User: The target is the dienelactone hydrolase domain-containing protein from Pseudogymnoascus destructans, and the binder is a nanobody, both numbered sequentially.

Target: MQRYDYVVRNLKGEGLLDSGYLAHPSFITTDEFLAITKPVSIAASEIDSIFTQKNRYDAEKILIDLKIPFQINVYGGVDHGFALRADMSVQKNLYAMEDAFKQAVTWFENWL

Starting binder: EVQLVESGGGLVQPGGSLRLSCAASGRTDYLLLMAWFRQAPGQEREFVAGIIVPIGKTLYADSVRGRFTNSRDNSKNTLYLQMNSLRAEDTAVYYCAAEIAGMIIGRVGVGNFAYWGQGTLVTVSS

A model of the two together, with the target as the first chain:
Amino acid sequence: MQRYDYVVRNLKGEGLLDSGYLAHPSFITTDEFLAITKPVSIAASEIDSIFTQKNRYDAEKILIDLKIPFQINVYGGVDHGFALRADMSVQKNLYAMEDAFKQAVTWFENWL
Amino acid sequence: EVQLVESGGGLVQPGGSLRLSCAASGRTDYLLLMAWFRQAPGQEREFVAGIIVPIGKTLYADSVRGRFTNSRDNSKNTLYLQMNSLRAEDTAVYYCAAEIAGMIIGRVGVGNFAYWGQGTLVTVSS
Repeated sequence: MQRYDYVVRNLKGEGLLDSGYLAHPSFITTDEFLAITKPVSIAASEIDSIFTQKNRYDAEKILIDLKIPFQINVYGGVDHGFALRADMSVQKNLYAMEDAFKQAVTWFENWL
Repeated sequence: EVQLVESGGGLVQPGGSLRLSCAASGRTDYLLLMAWFRQAPGQEREFVAGIIVPIGKTLYADSVRGRFTNSRDNSKNTLYLQMNSLRAEDTAVYYCAAEIAGMIIGRVGVGNFAYWGQGTLVTVSS
């Protein structure tokens, strides 16, 4: 999957945007987080075998140590992919998807 | 749940112009990112131009900056790519892509998009 390789290279100070947004991130390594130099906002699902709770804690610690602007929201009770593929008739999924969308818009309004 | 249909491709001479359209339907209220990619024979699909839908910010690959203009008509849910000063190297199948949520960071790549159109062929030749 080429998605996560592309993500890290773009946050190293290259690229078209001055900040980033990640919803239920996939396959981002510790080394890739350590390389981030631009503001980043993360919308994470609680139930996630790909971006696990340990991965979230590691990411938070790294971002704090890097002293870059960041945001992490963890949406309780939703699974990986909630922003793309969740059943929107279920209230927790609808809330998480809509709030993650607002998170992205607000972030870009303030950091682009 | 987002469907994308490209149109406007064709044969054009070097130095000419074309305008591509990408009509979006389905769950379009939460579109975060729309983009054009292109793929020449034997090459990887590459980013051409993008737009962050809610704020209207446009993005361009260096190879097309100044020649291509990306724009969106919100009332028609349609993304346009105006291609001017076309060159032989612009020959490719052009794809429209969209994302309603997910990963948007610095440089826009194939992995940022969940939804893809079928493609429209642009041939720049004498």

Reply: All structures and binding effects discussed here are computed, and none is measured.

User: Does G106F make the nanobody a weaker binder?

Reply: No, it is predicted to be a stronger one. Glycine at this CDR3 position offers only a backbone hydrogen bond to target L17. Phenylalanine keeps that, adds another to L16, and rests against target S19, G20, I36, K38 and V40. The ring probably fills a space that glycine leaves empty. G106F becomes the current lead.

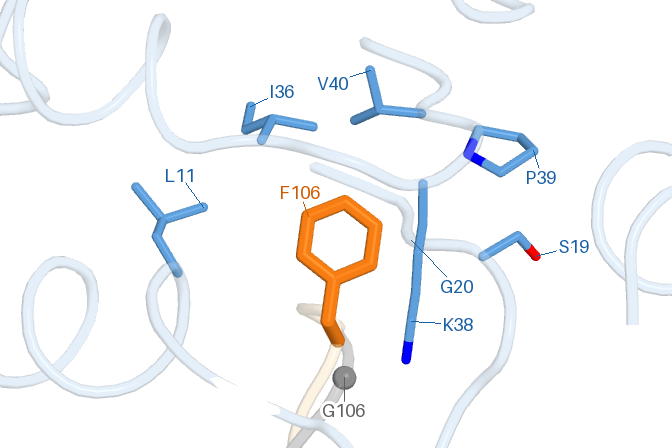
G106F near target I36, K38 and V40, with the old side chain gray, the new one orange and target residues blue. These views use one predicted model apiece and draw its polar contacts as dashes; the discussion ignores those that don't recur across predictions.

User: Does N112D disrupt association with the target?

Reply: No, predicted association is essentially unaffected. In CDR3, asparagine only grazes target N10, while the similarly sized aspartate touches target Y6. The added charge brings no evident benefit, so N112 stays.

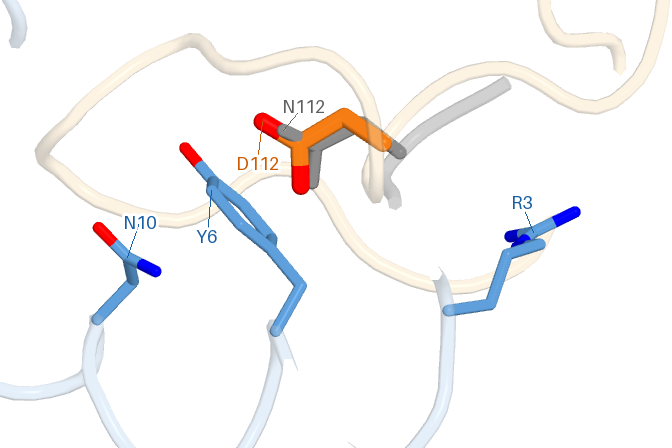
N112D with target R3, Y6 and N10.

User: Where does A114Q stand relative to the current lead?

Reply: About level in predicted binding. This CDR3 alanine has no consistent target contact. Glutamine reaches target L84, but a polar side chain may gain little against leucine. It is not kept.

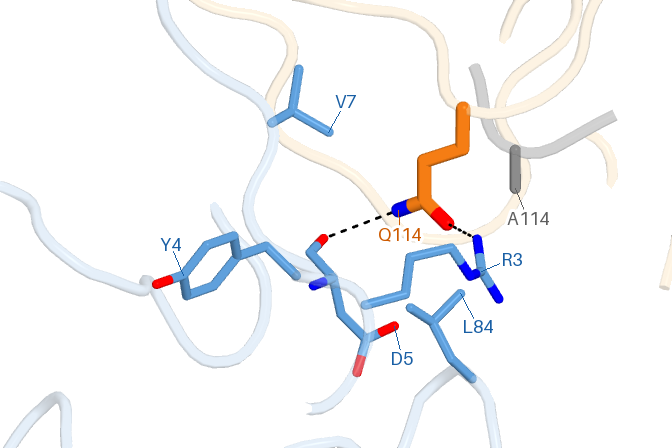
A114Q with target R3, V7 and L84.

User: Would you expect F106V to destabilise the complex?

Reply: Yes, the complex is likely destabilised. Valine retains the backbone bonds to target L16 and L17, but trades all the ring's contacts for one with target G15. Hydrophobicity without reach seems insufficient here.

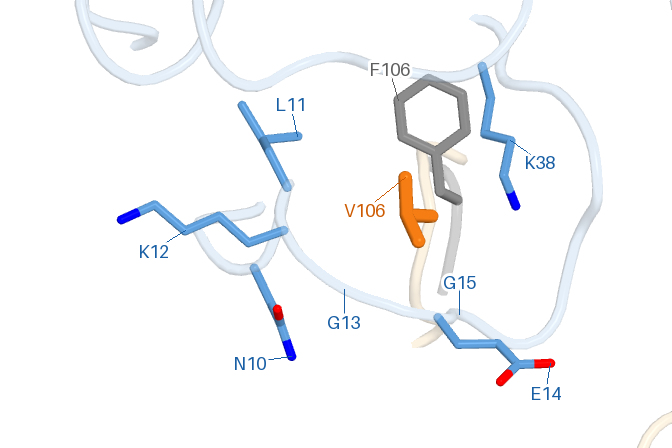
F106V with target L11, G15 and K38.

User: Which binds more tightly, the L59Y candidate or the current lead?

Reply: Neither; the predictions look equivalent. Leucine in CDR2 lies against target L17. Tyrosine covers both L16 and L17, while binder K57 loses target L112. Either side chain apparently suits this hydrophobic patch, and L59 remains.

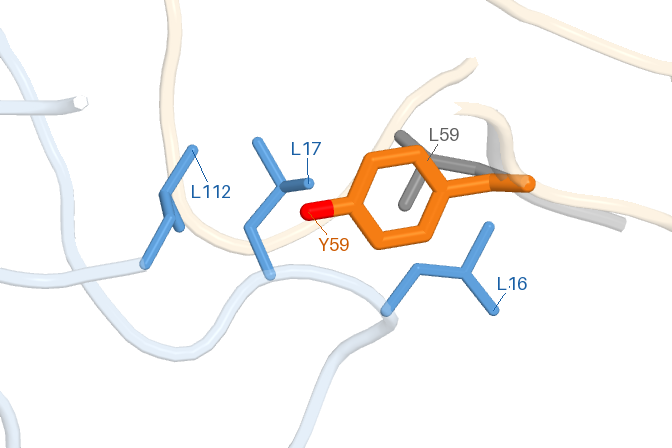
L59Y with target L16, L17 and L112.

User: How does F106Y change affinity?

Reply: It is predicted to leave it about the same. Tyrosine keeps most of the ring's contacts, loses target V40, gains L11 and G13, and hydrogen bonds to the backbone of K38 and P39. Those bonds may only repay the cost of taking its hydroxyl out of water. Phenylalanine stays.

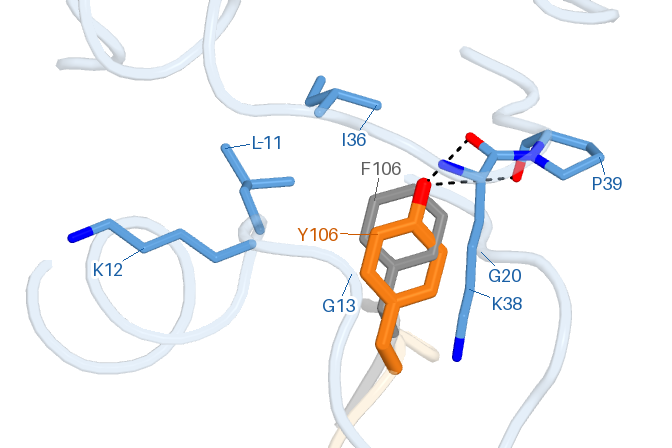
F106Y with target L11, I36, K38 and P39.

User: Does F113M weaken binding?

Reply: No, predicted binding strengthens. Neither side chain at this CDR3 position holds a lasting target contact, so direct contacts do not explain it. Elsewhere, binder R27 gains target M97, and framework F47 gains target E14 and G15, suggesting an indirect effect on how the nanobody sits. The current lead is now G106F+F113M.

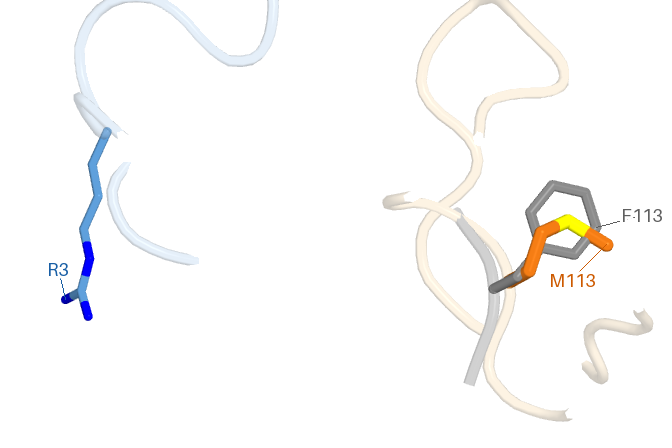
F113M with target R3.

User: Does L59T disrupt association?

Reply: Yes, association is predicted to suffer. Leucine's contact with target L17 dwindles to a faint brush with L16 and L17. Threonine is probably too short and polar for a patch that accepts leucine or tyrosine, so L59 stays.

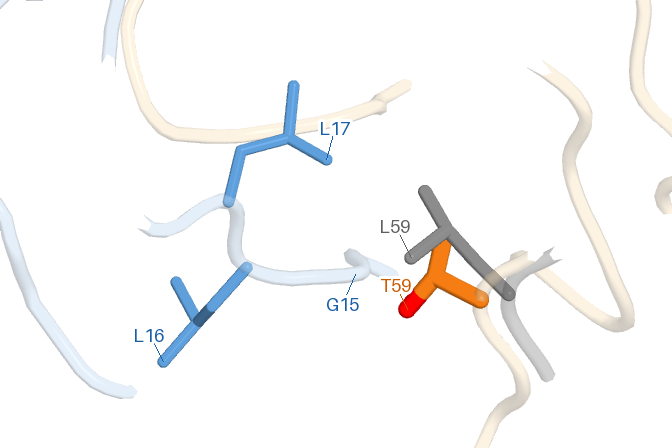
L59T with target G15, L16 and L17.

User: Where does G102S stand against the current lead?

Reply: Roughly level in the predictions. This CDR3 glycine just skims target Y21, A23 and L84, and serine just skims R3, Y21 and A23. Neither engages the target firmly, and glycine is retained.

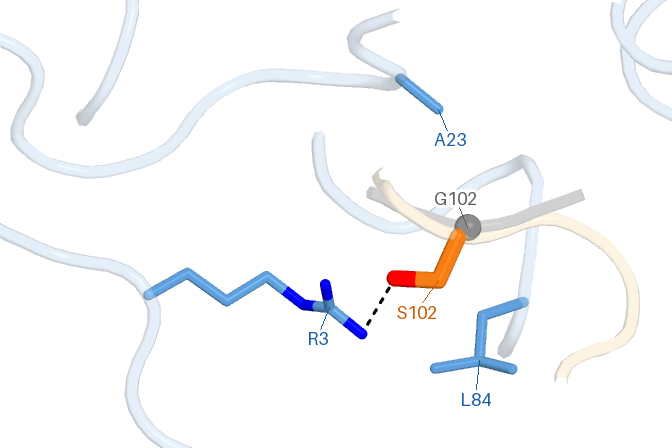
G102S with target R3, A23 and L84.

User: Would you expect I55F to destabilise the complex?

Reply: Yes, the predicted destabilisation is large. Isoleucine in CDR2 sits against F108 and E109 on a target helix. Phenylalanine keeps both and adds target L112, while binder R107 loses target L16. The contacts do not readily explain so large a drop, though the bulkier ring may seat the loop poorly.

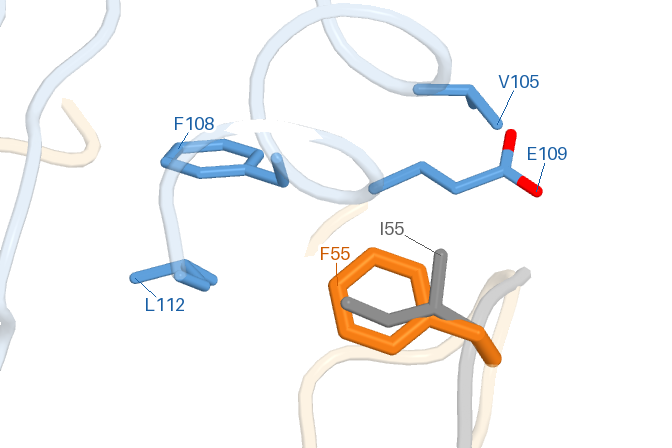
I55F with target F108, E109 and L112.

User: Which binds more tightly, the F106G candidate or the current lead?

Reply: The current lead, by a wide predicted margin. Restoring glycine removes the contacts with target L11, S19, G20, I36, K38 and V40, along with the backbone bond to L17. The nanobody shifts position, leaving glycine only loosely near target V7 and L22. This suggests that the ring anchors the binder.

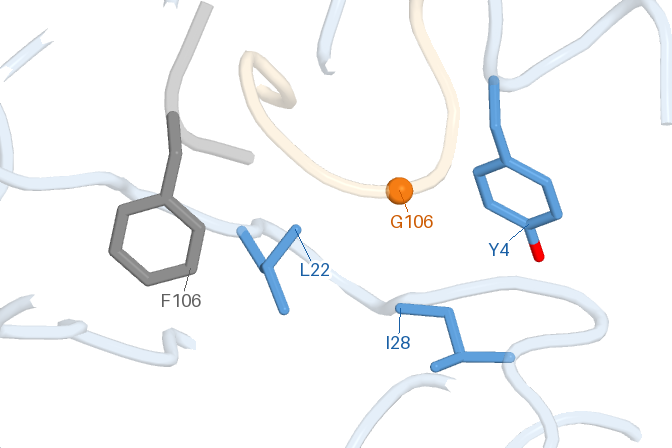
F106G with target Y4, L22 and I28, the old binder overlaid on the new pose.

User: How does I52F change affinity?

Reply: It is predicted to lower it sharply. This CDR2 isoleucine lightly touches target L17, F108 and L112, and phenylalanine presses against all three. However, framework F47 loses target E14 and G15, and binder D62 loses its hydrogen bond to E14. The ring may act as a wedge, costing contacts elsewhere.

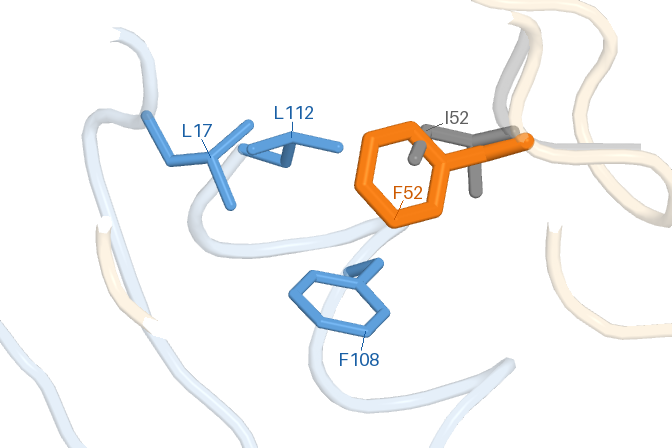
I52F with target L17, F108 and L112.

User: Does F106T make the nanobody a weaker binder?

Reply: Yes, much weaker in the predictions. Threonine makes backbone bonds to target L16 and L17 but replaces none of the ring's contacts. As with valine, those bonds seem unable to make up for a missing aromatic side chain.

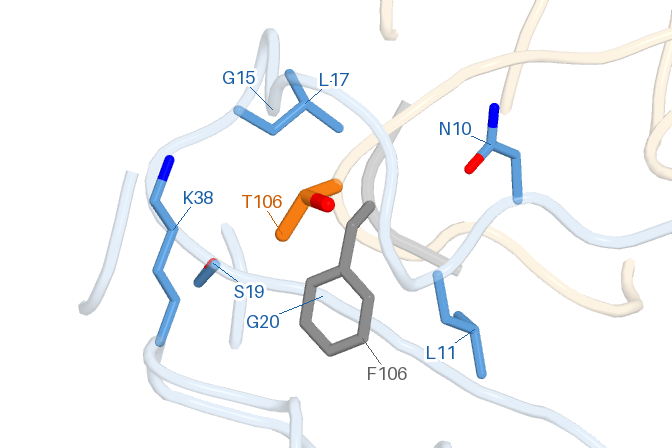
F106T with target L11, L17, G20 and K38.

User: Does I55T disrupt association?

Reply: Yes, the predicted disruption is severe. Threonine still meets target F108 and E109, but neighbouring binder P54 loses target F101, and binder F47 exchanges target E14 and G15 for L16. Since phenylalanine also fares badly, this site probably needs both isoleucine's size and its nonpolar surface.

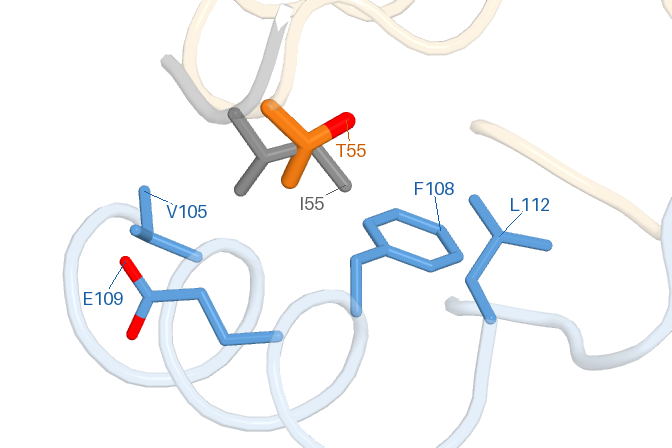
I55T with target V105, F108 and E109.

User: Where does I100Q stand relative to the current lead?

Reply: About level in predicted binding. This CDR3 isoleucine leans on target L84, which glutamine hardly reaches, while binder E99 gains a salt bridge to target R3. The changes may offset each other, or the L84 contact may matter little. I100 stays.

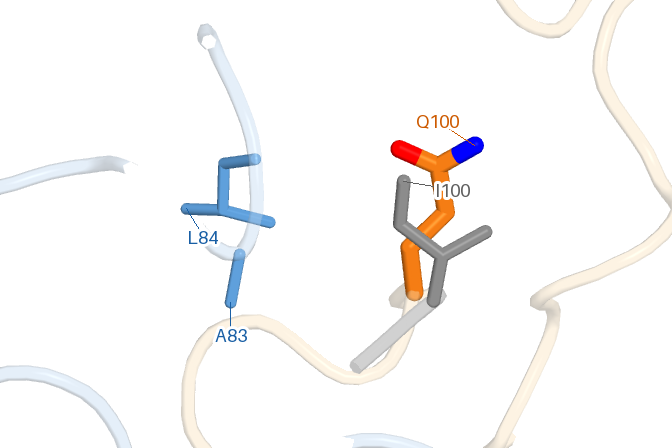
I100Q with target A83 and L84.

User: Would you expect I105T to destabilise the complex?

Reply: Yes, it is likely destabilised. Both side chains at this CDR3 position contact target Y6, V7 and L22, and threonine adds a hydrogen bond to the Y6 backbone. However, binder R107 loses its bonds to the backbone of target K12 and E14. Isoleucine probably suits these nonpolar neighbours better and helps position the loop.

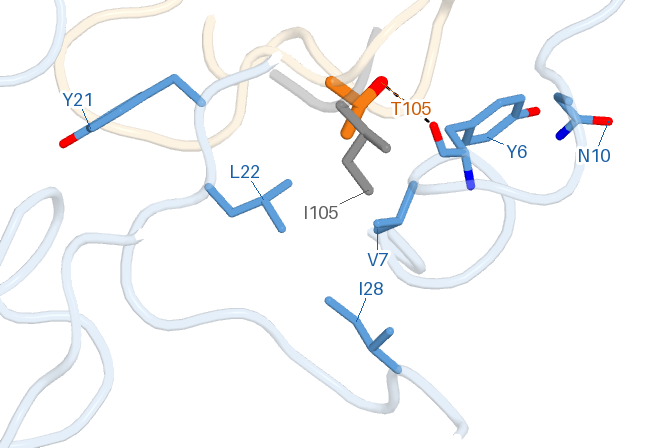
I105T with target Y6, V7 and L22.

User: Which design is best overall?

Reply: G106F+F113M, which is predicted to bind far better than the starting nanobody. Confidence in its modelled interface is moderate.

Final binder: EVQLVESGGGLVQPGGSLRLSCAASGRTDYLLLMAWFRQAPGQEREFVAGIIVPIGKTLYADSVRGRFTNSRDNSKNTLYLQMNSLRAEDTAVYYCAAEIAGMIIFRVGVGNMAYWGQGTLVTVSS

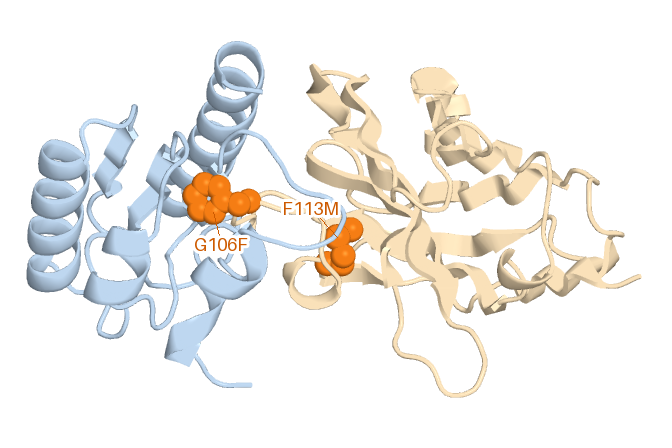
The final complex, with the target pale blue, the binder pale orange and the side chains that differ from the start as orange spheres.

User: What does this target want from a binder?

Reply: The predictions favor an aromatic anchor at binder position 106, phenylalanine or tyrosine, against target G20, I36 and K38. Around it, CDR3 makes backbone bonds to target G15, L17 and Y21, with nonpolar I105 against target Y6, V7 and L22.

In CDR2, they favor isoleucine at 52 and 55, near target F108, and leucine or tyrosine at 59 over target L17. Methionine is preferred to phenylalanine at 113, apparently indirectly. Binder Y30 and L32 in CDR1 also contact target F101, though neither is varied here, and the substitutions at binder 100, 102, 112 and 114 make little difference.

The predictions argue against small side chains at 106, threonine at 55, 59 or 105, and phenylalanine at 52 or 55, where extra contact comes with much weaker modelled binding.